The starting design is a 75-residue helical minibinder that rests its second and third helices against the target, a Stage 0 sporulation protein A homolog from the Terrabacteria group. Nothing here was measured: structures and binding outcomes alike are computed predictions.

Target sequence: MKIKVMITDDQRLMREGLKTILDLEDDLTVVQLCENGKDTLEKLPSVRPDVILMDIRMPIMDGVECTRIIKQQYPEVKILILTTFDDDEFIIDALKNGAVGYILKDLSSEKLVSSIRDAYKGNSIMQPEIAAKVISHISESINYSDFKSMNKDSQEISIISKEVNTKLKLTNREREILNLVGEGMSNTEIAKKLYISVGTVKNYISNLYSKLEVEDRSKLTLYAIKENSSN

Starting binder: MKLEDFKTKKSVLKYLMYALDLAEGSDNKAEASMLINLIKAAVKLIDNGEFGSPKFDRVFKVLFEVGESMRKKQQ

In silico complex, binder last:
Amino acid sequence: MKIKVMITDDQRLMREGLKTILDLEDDLTVVQLCENGKDTLEKLPSVRPDVILMDIRMPIMDGVECTRIIKQQYPEVKILILTTFDDDEFIIDALKNGAVGYILKDLSSEKLVSSIRDAYKGNSIMQPEIAAKVISHISESINYSDFKSMNKDSQEISIISKEVNTKLKLTNREREILNLVGEGMSNTEIAKKLYISVGTVKNYISNLYSKLEVEDRSKLTLYAIKENSSN
Amino acid sequence: MKLEDFKTKKSVLKYLMYALDLAEGSDNKAEASMLINLIKAAVKLIDNGEFGSPKFDRVFKVLFEVGESMRKKQQ
Repeated sequence: MKIKVMITDDQRLMREGLKTILDLEDDLTVVQLCENGKDTLEKLPSVRPDVILMDIRMPIMDGVECTRIIKQQYPEVKILILTTFDDDEFIIDALKNGAVGYILKDLSSEKLVSSIRDAYKGNSIMQPEIAAKVISHISESINYSDFKSMNKDSQEISIISKEVNTKLKLTNREREILNLVGEGMSNTEIAKKLYISVGTVKNYISNLYSKLEVEDRSKLTLYAIKENSSN
Repeated sequence: MKLEDFKTKKSVLKYLMYALDLAEGSDNKAEASMLINLIKAAVKLIDNGEFGSPKFDRVFKVLFEVGESMRKKQQ
């Protein structure tokens, strides 16, 4: 049985991109795309998702208001705020309204998928950077208040580097050899450095040609130099 | 450039490398991350032998739309 996901975002390519990525997972299915909070509320009675990915800043009805209404009427639906906007007031308001978590849109697909699975379980979902901001906001409130104000009743996987995305299809040894090619080493020098035969190095280089779709050593070296200089 | 121009694995991989440069050059972290995630998905499908499958074609179509949207914004 698959986790049913609804996506609410006012940008078509973001909706389509998220659906494309999430539908690759065997345990997830995107059951509805919505353009704003009002569209979400109109479709919710007939679709009944397990998890809503909810953008905050949308025309007509924003995600904070939409979260409030949904949690009043459908408390079993889990709402995960997904946005590029890093604003303490939106984070606090969404949590007060019953969202299970808040994450930024610049997460890797692996982290996004894991966050959806955690949201489905009802676990609180926050990146460490966001959690620090929530804690700082709460701590500031506590520090100023030994009074009767209501307790308003809790990675970045940095942007996945372009080099890392390409290297995710390379074995560790292939990446090692690619890096050494980028340092200007010959196959003989690589073989000596890694304590392997020149023949073995040539086999790895042949695999790199195939995987990176380069035709000769010069193009492989230029690719590797570009990768090595991306710090 | 048109989607129809990318019918071979080689041409697709060339576009993926180009799309990676678009993501690197983008000031929009959300669009860049989305494009990178789509690139990773496409590469994973190619590595699994699914080039040209309906699943791959759907991923690459969305990837191409995101990439071309970003290219136009950077011009």

On binder helix 2, Met34 and Leu38 cover a hydrophobic patch around target Ile21, Ser33 and Asn37 hydrogen-bond to the target backbone between Asp106 and Ser109, and Lys40 pairs with target Glu110. On helix 3, Val59 lies against target Thr20 and Leu24, while Glu65 pairs with target Arg12. Each round alters the parent sequence, meaning the best design so far.

## Round 1

Q: Is K10S+A30D+I36K+N37D beneficial, detrimental or neutral?

A: Strongly detrimental, by prediction. No reliable bound arrangement emerges. Binder Ala30 and Asn37 both sit against the target in the parent, so burying charges there may be costly, though no single change can be blamed.

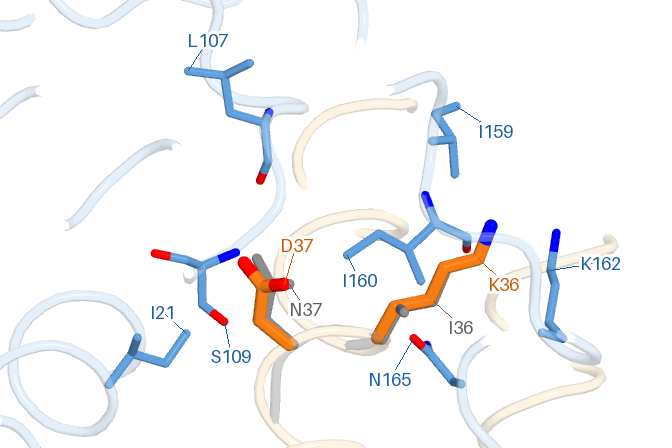
N37D and I36K on the parent's pose near target Ile21, Ser109 and Ile160, with old side chains gray, new ones orange and target residues blue. Each close-up shows one of several predicted models, with close polar atoms joined by dashes; only those that persist from model to model count as bonds in the text.

## Round 2

Q: Is binding gained or reduced with L20F+A23Q+S33Y+V43Y?

A: Predicted binding is greatly reduced. Binder Tyr33 still touches target Asp106 but lacks serine's backbone hydrogen bonds. The binder shifts and loses its salt bridge to target Glu110. The other changed positions make no lasting contact before or after.

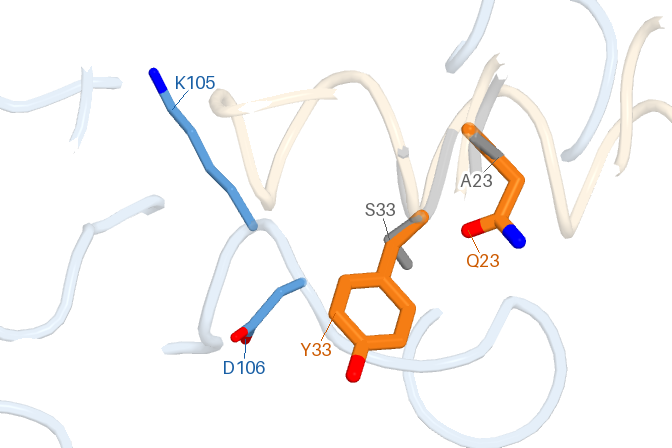
S33Y and A23Q, shown with target Lys105 and Asp106.

## Round 3

Q: What's the binding verdict on L13K+I36V+N37L+E65D?

A: Unfavorable: weaker predicted binding. Binder Leu37 has no side-chain amide to bond with the target backbone, and Asp65 trades the pairing with target Arg12 for a likely repulsive spot near Glu16. The binder also moves, losing further helix 2 contacts.

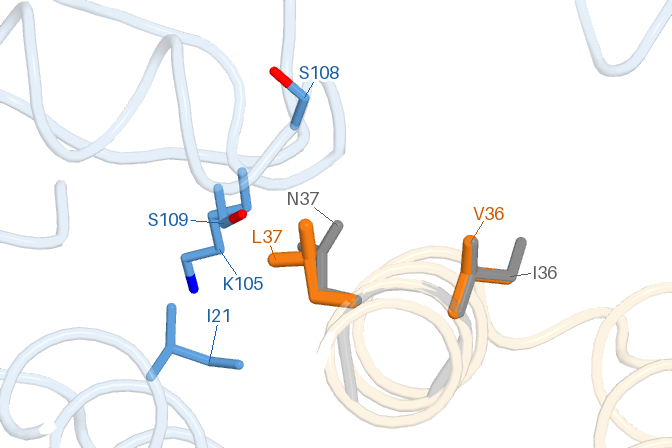
N37L and I36V, shown with target Ile21, Ser108 and Ser109.

## Round 4

Q: Which label fits S33F+L38Y+K55V+E65Y: beneficial, detrimental or neutral?

A: Heavily detrimental in the model, which cannot place the binder with confidence. All four changes replace interface residues. Losing the polar bonds of binder Ser33 and Glu65 while making room for three aromatic rings is a plausible cause.

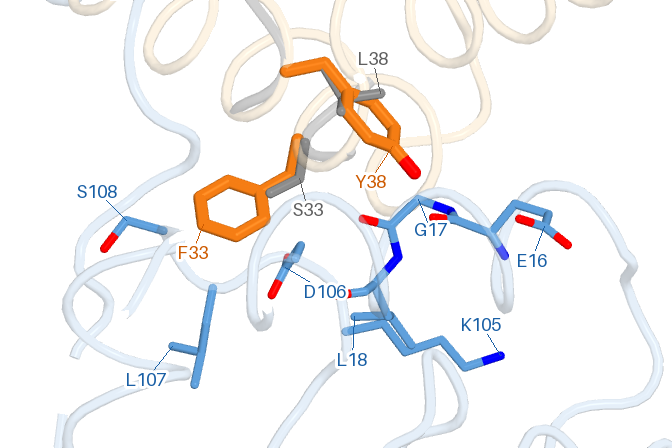
S33F and L38Y on the parent's pose, with target Gly17, Leu18 and Asp106.

## Round 5

Q: Does K44R strengthen or weaken binding?

A: Neither; predicted binding is about the same, so the parent sequence stays. Binder Lys44 has no regular partner, and although the pose shifts, arginine only grazes target Leu24 and Glu25.

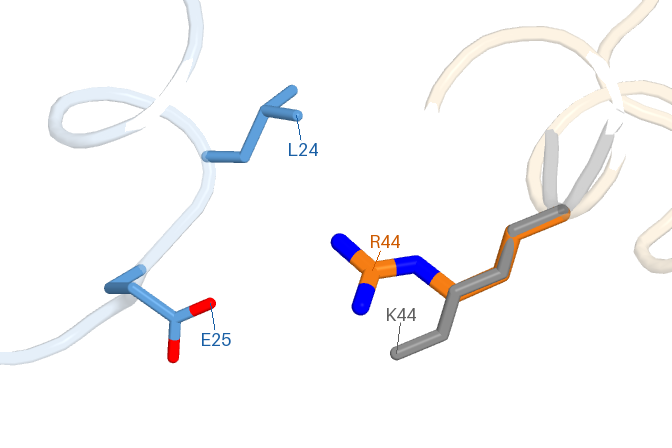
K44R beside target Leu24 and Glu25.

## Round 6

Q: What's the verdict on S33V?

A: Unfavorable: much weaker predicted binding. Valine still rests on target Asp106, but the hydrogen bonds to the backbone of Asp106 and Leu107 vanish and the binder shifts. A nonpolar side chain probably offers this loop nothing to replace serine's hydroxyl.

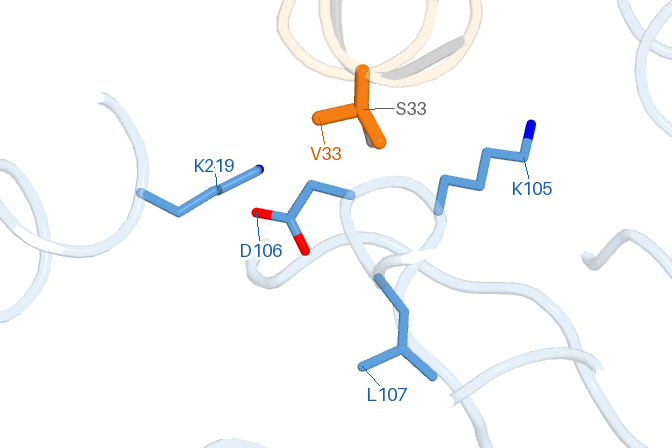
S33V beside target Lys105, Asp106 and Leu107.

## Round 7

Q: Would you label V59M beneficial, detrimental or neutral?

A: Detrimental, by a wide computed margin. Valine touches both target Thr20 and Leu24, whereas methionine keeps only Thr20. A compact, branched side chain seems to fit this helix face better than a long, flexible one.

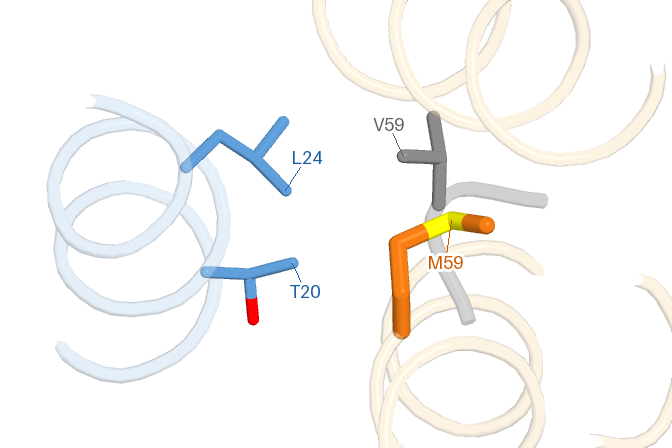
V59M beside target Thr20 and Leu24.

## Round 8

Q: Is binding gained or reduced with S33R?

A: Gained, the model predicts, and S33R joins the parent sequence. Arginine gives up serine's hydrogen bonds but lies along target Asp106, Leu107 and Ser108 and forms salt bridges with Asp153 and Glu156. Its reach and charge likely supply the compensation valine could not. Binder helix 1 also picks up contacts with target Ser210 and Glu213.

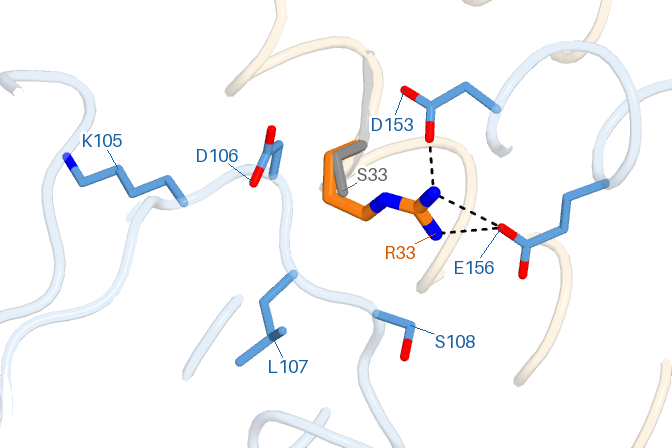
S33R with target Asp106, Leu107, Asp153 and Glu156.

## Round 9

Q: What's the binding verdict on K40Y?

A: Unfavorable: far weaker computed binding. Binder Lys40 forms salt bridges with target Glu110 and Glu156, while uncharged tyrosine settles on target Leu222 instead. The binder shifts and sheds its new helix 1 contacts, losses that the added packing apparently cannot repay.

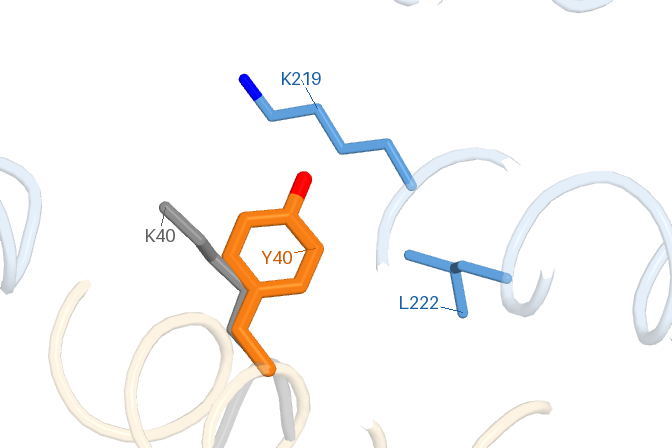
K40Y with target Lys219 and Leu222.

## Round 10

Q: Is M17G+D21K+K40E+K44R beneficial, detrimental or neutral?

A: Beneficial, as computed, and all four changes enter the parent sequence. The binder repositions: its Glu40 lies on target Leu222, close to the like charge of Glu110, while binder Arg44 takes over the Glu110 salt bridge.

Binder position 17 leaves target Ser161 and Val164 and, as glycine, makes a backbone hydrogen bond to target Ser229, which binder Lys21 also touches. Helix 1 swaps target Ser210 and Glu213 for Glu183 and Gly184. Since K44R alone was neutral earlier, the gain may depend on the combination.

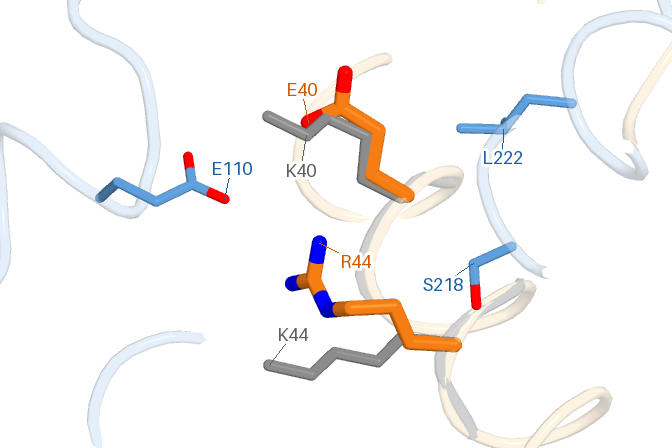
K40E and K44R with target Glu110, Ser218 and Leu222.

## Round 11

Q: Does R33E raise or reduce binding?

A: It reduces predicted binding. Either side chain lies against target Asp106 and Leu107, and arginine's earlier salt bridges are already absent in this parent. A negative charge beside Asp106 is a likely liability. Binder Lys10 also loses touch with target Glu183.

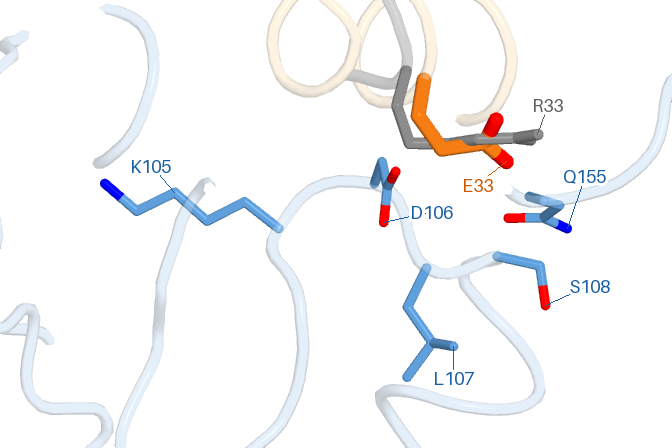
R33E beside target Asp106 and Leu107.

## Round 12

Q: What's the verdict on L16V?

A: Indifferent: no real change in predicted binding, so binder Leu16 stays. Valine sits more firmly on target Ile225, and binder Lys9 gains a salt bridge to target Glu189. Contacts lost by binder Gly17 and Leu20 may cancel those gains.

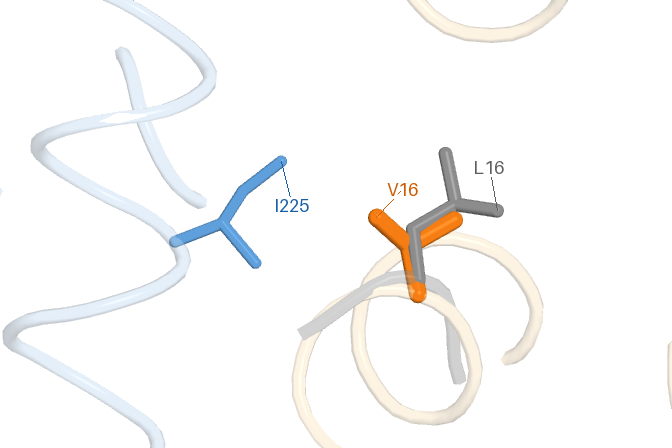
L16V beside target Ile225.

## Round 13

Q: Which describes K21D: beneficial, detrimental or neutral?

A: Neutral in the model, and the parent keeps Lys21. Lysine leans on target Ser229, which aspartate merely brushes. This reversal suggests that D21K is not essential to the gain in round 10.

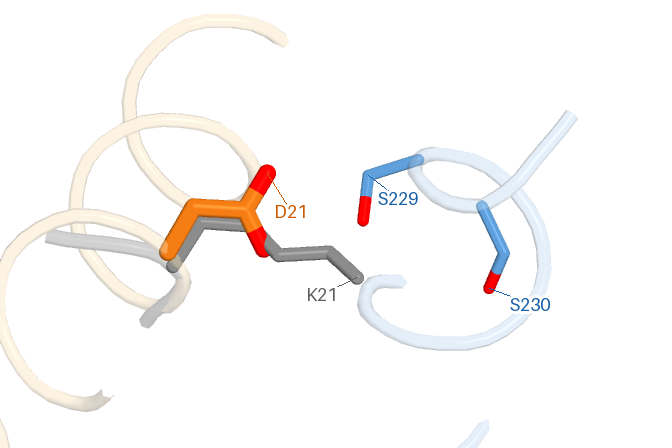
K21D beside target Ser229 and Ser230.

## Round 14

Q: Is binding gained or reduced with K10S+K21Q+A30P+A41E?

A: Reduced, by prediction. Binder Gln21 adds a hydrogen bond to target Ser229, and binder Pro30 and Glu41 add packing on target Thr84 and Leu24, respectively. However, binder position 10 loses target Glu183, and position 40 loses target Leu222. These mixed contacts don't clearly explain the drop.

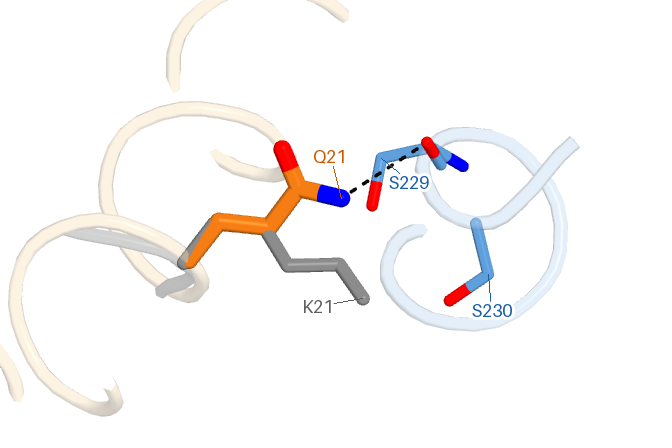
K21Q beside target Ser229 and Ser230.

## Round 15

Q: What's the binding verdict on L16Q+L20S+N37Q+E65Q?

A: Unfavorable: much weaker binding is expected. Small, polar Ser20 on the binder loses leucine's packing against target Ile225 and Lys226. Binder Gln37 keeps the backbone bond to target Leu107 but not Ser109, and binder Gln65 cannot form the salt bridge to target Arg12. All three helices lose contacts, so the blame may be shared.

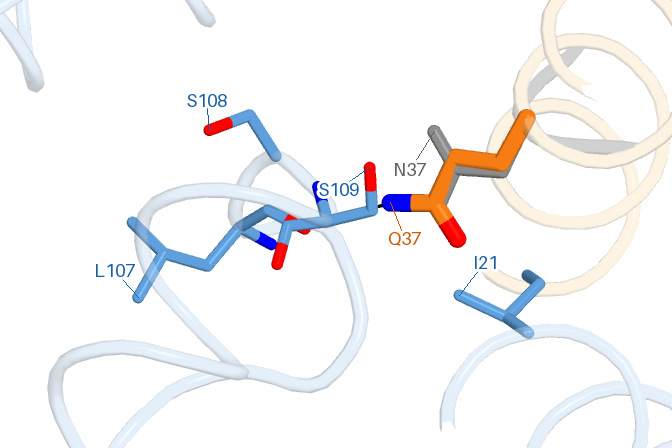
N37Q with target Ile21, Leu107 and Ser109.

## What this target wants

The best design comes from round 10. It carries M17G+D21K+S33R+K40E+K44R, has a confidently modelled interface and is predicted to bind far better than the start.

Final binder: MKLEDFKTKKSVLKYLGYALKLAEGSDNKAEARMLINLIEAAVRLIDNGEFGSPKFDRVFKVLFEVGESMRKKQQ

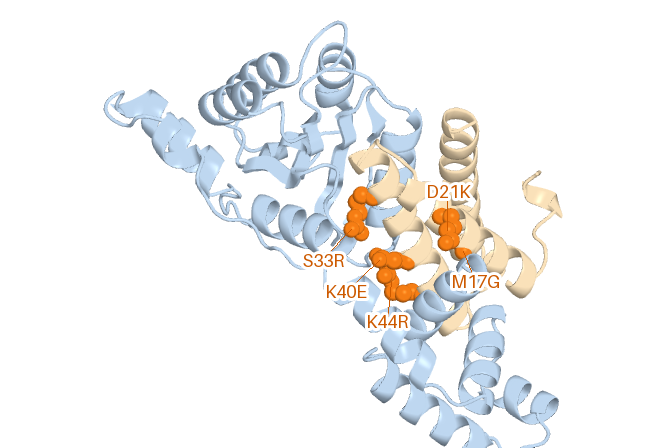
The final complex, with the target pale blue, the binder pale orange and side chains that differ from the start as orange spheres.

The predictions favor hydrophobic binder residues (Met34, Leu38, Val59 and Val66) along the target helix from Leu13 to Leu24, with compact valine preferred to methionine at 59. Beside target Asp106, binder position 33 does best with long, positive arginine, while valine and glutamate are worth avoiding.

Evidence from combined changes is less direct, but it favors binder Asn37 for bonding to the target backbone, binder Glu65 opposite target Arg12, and binder Leu20 against target Ile225 and Lys226. Every parent also offers target Glu110 a positive partner, from binder position 40 or 44. In the final model, binder Val43 and Asp47 extend the interface to target Ser218 and Thr221. Finally, the predictions discourage swapping polar contacts for aromatic bulk, most clearly at binder position 40.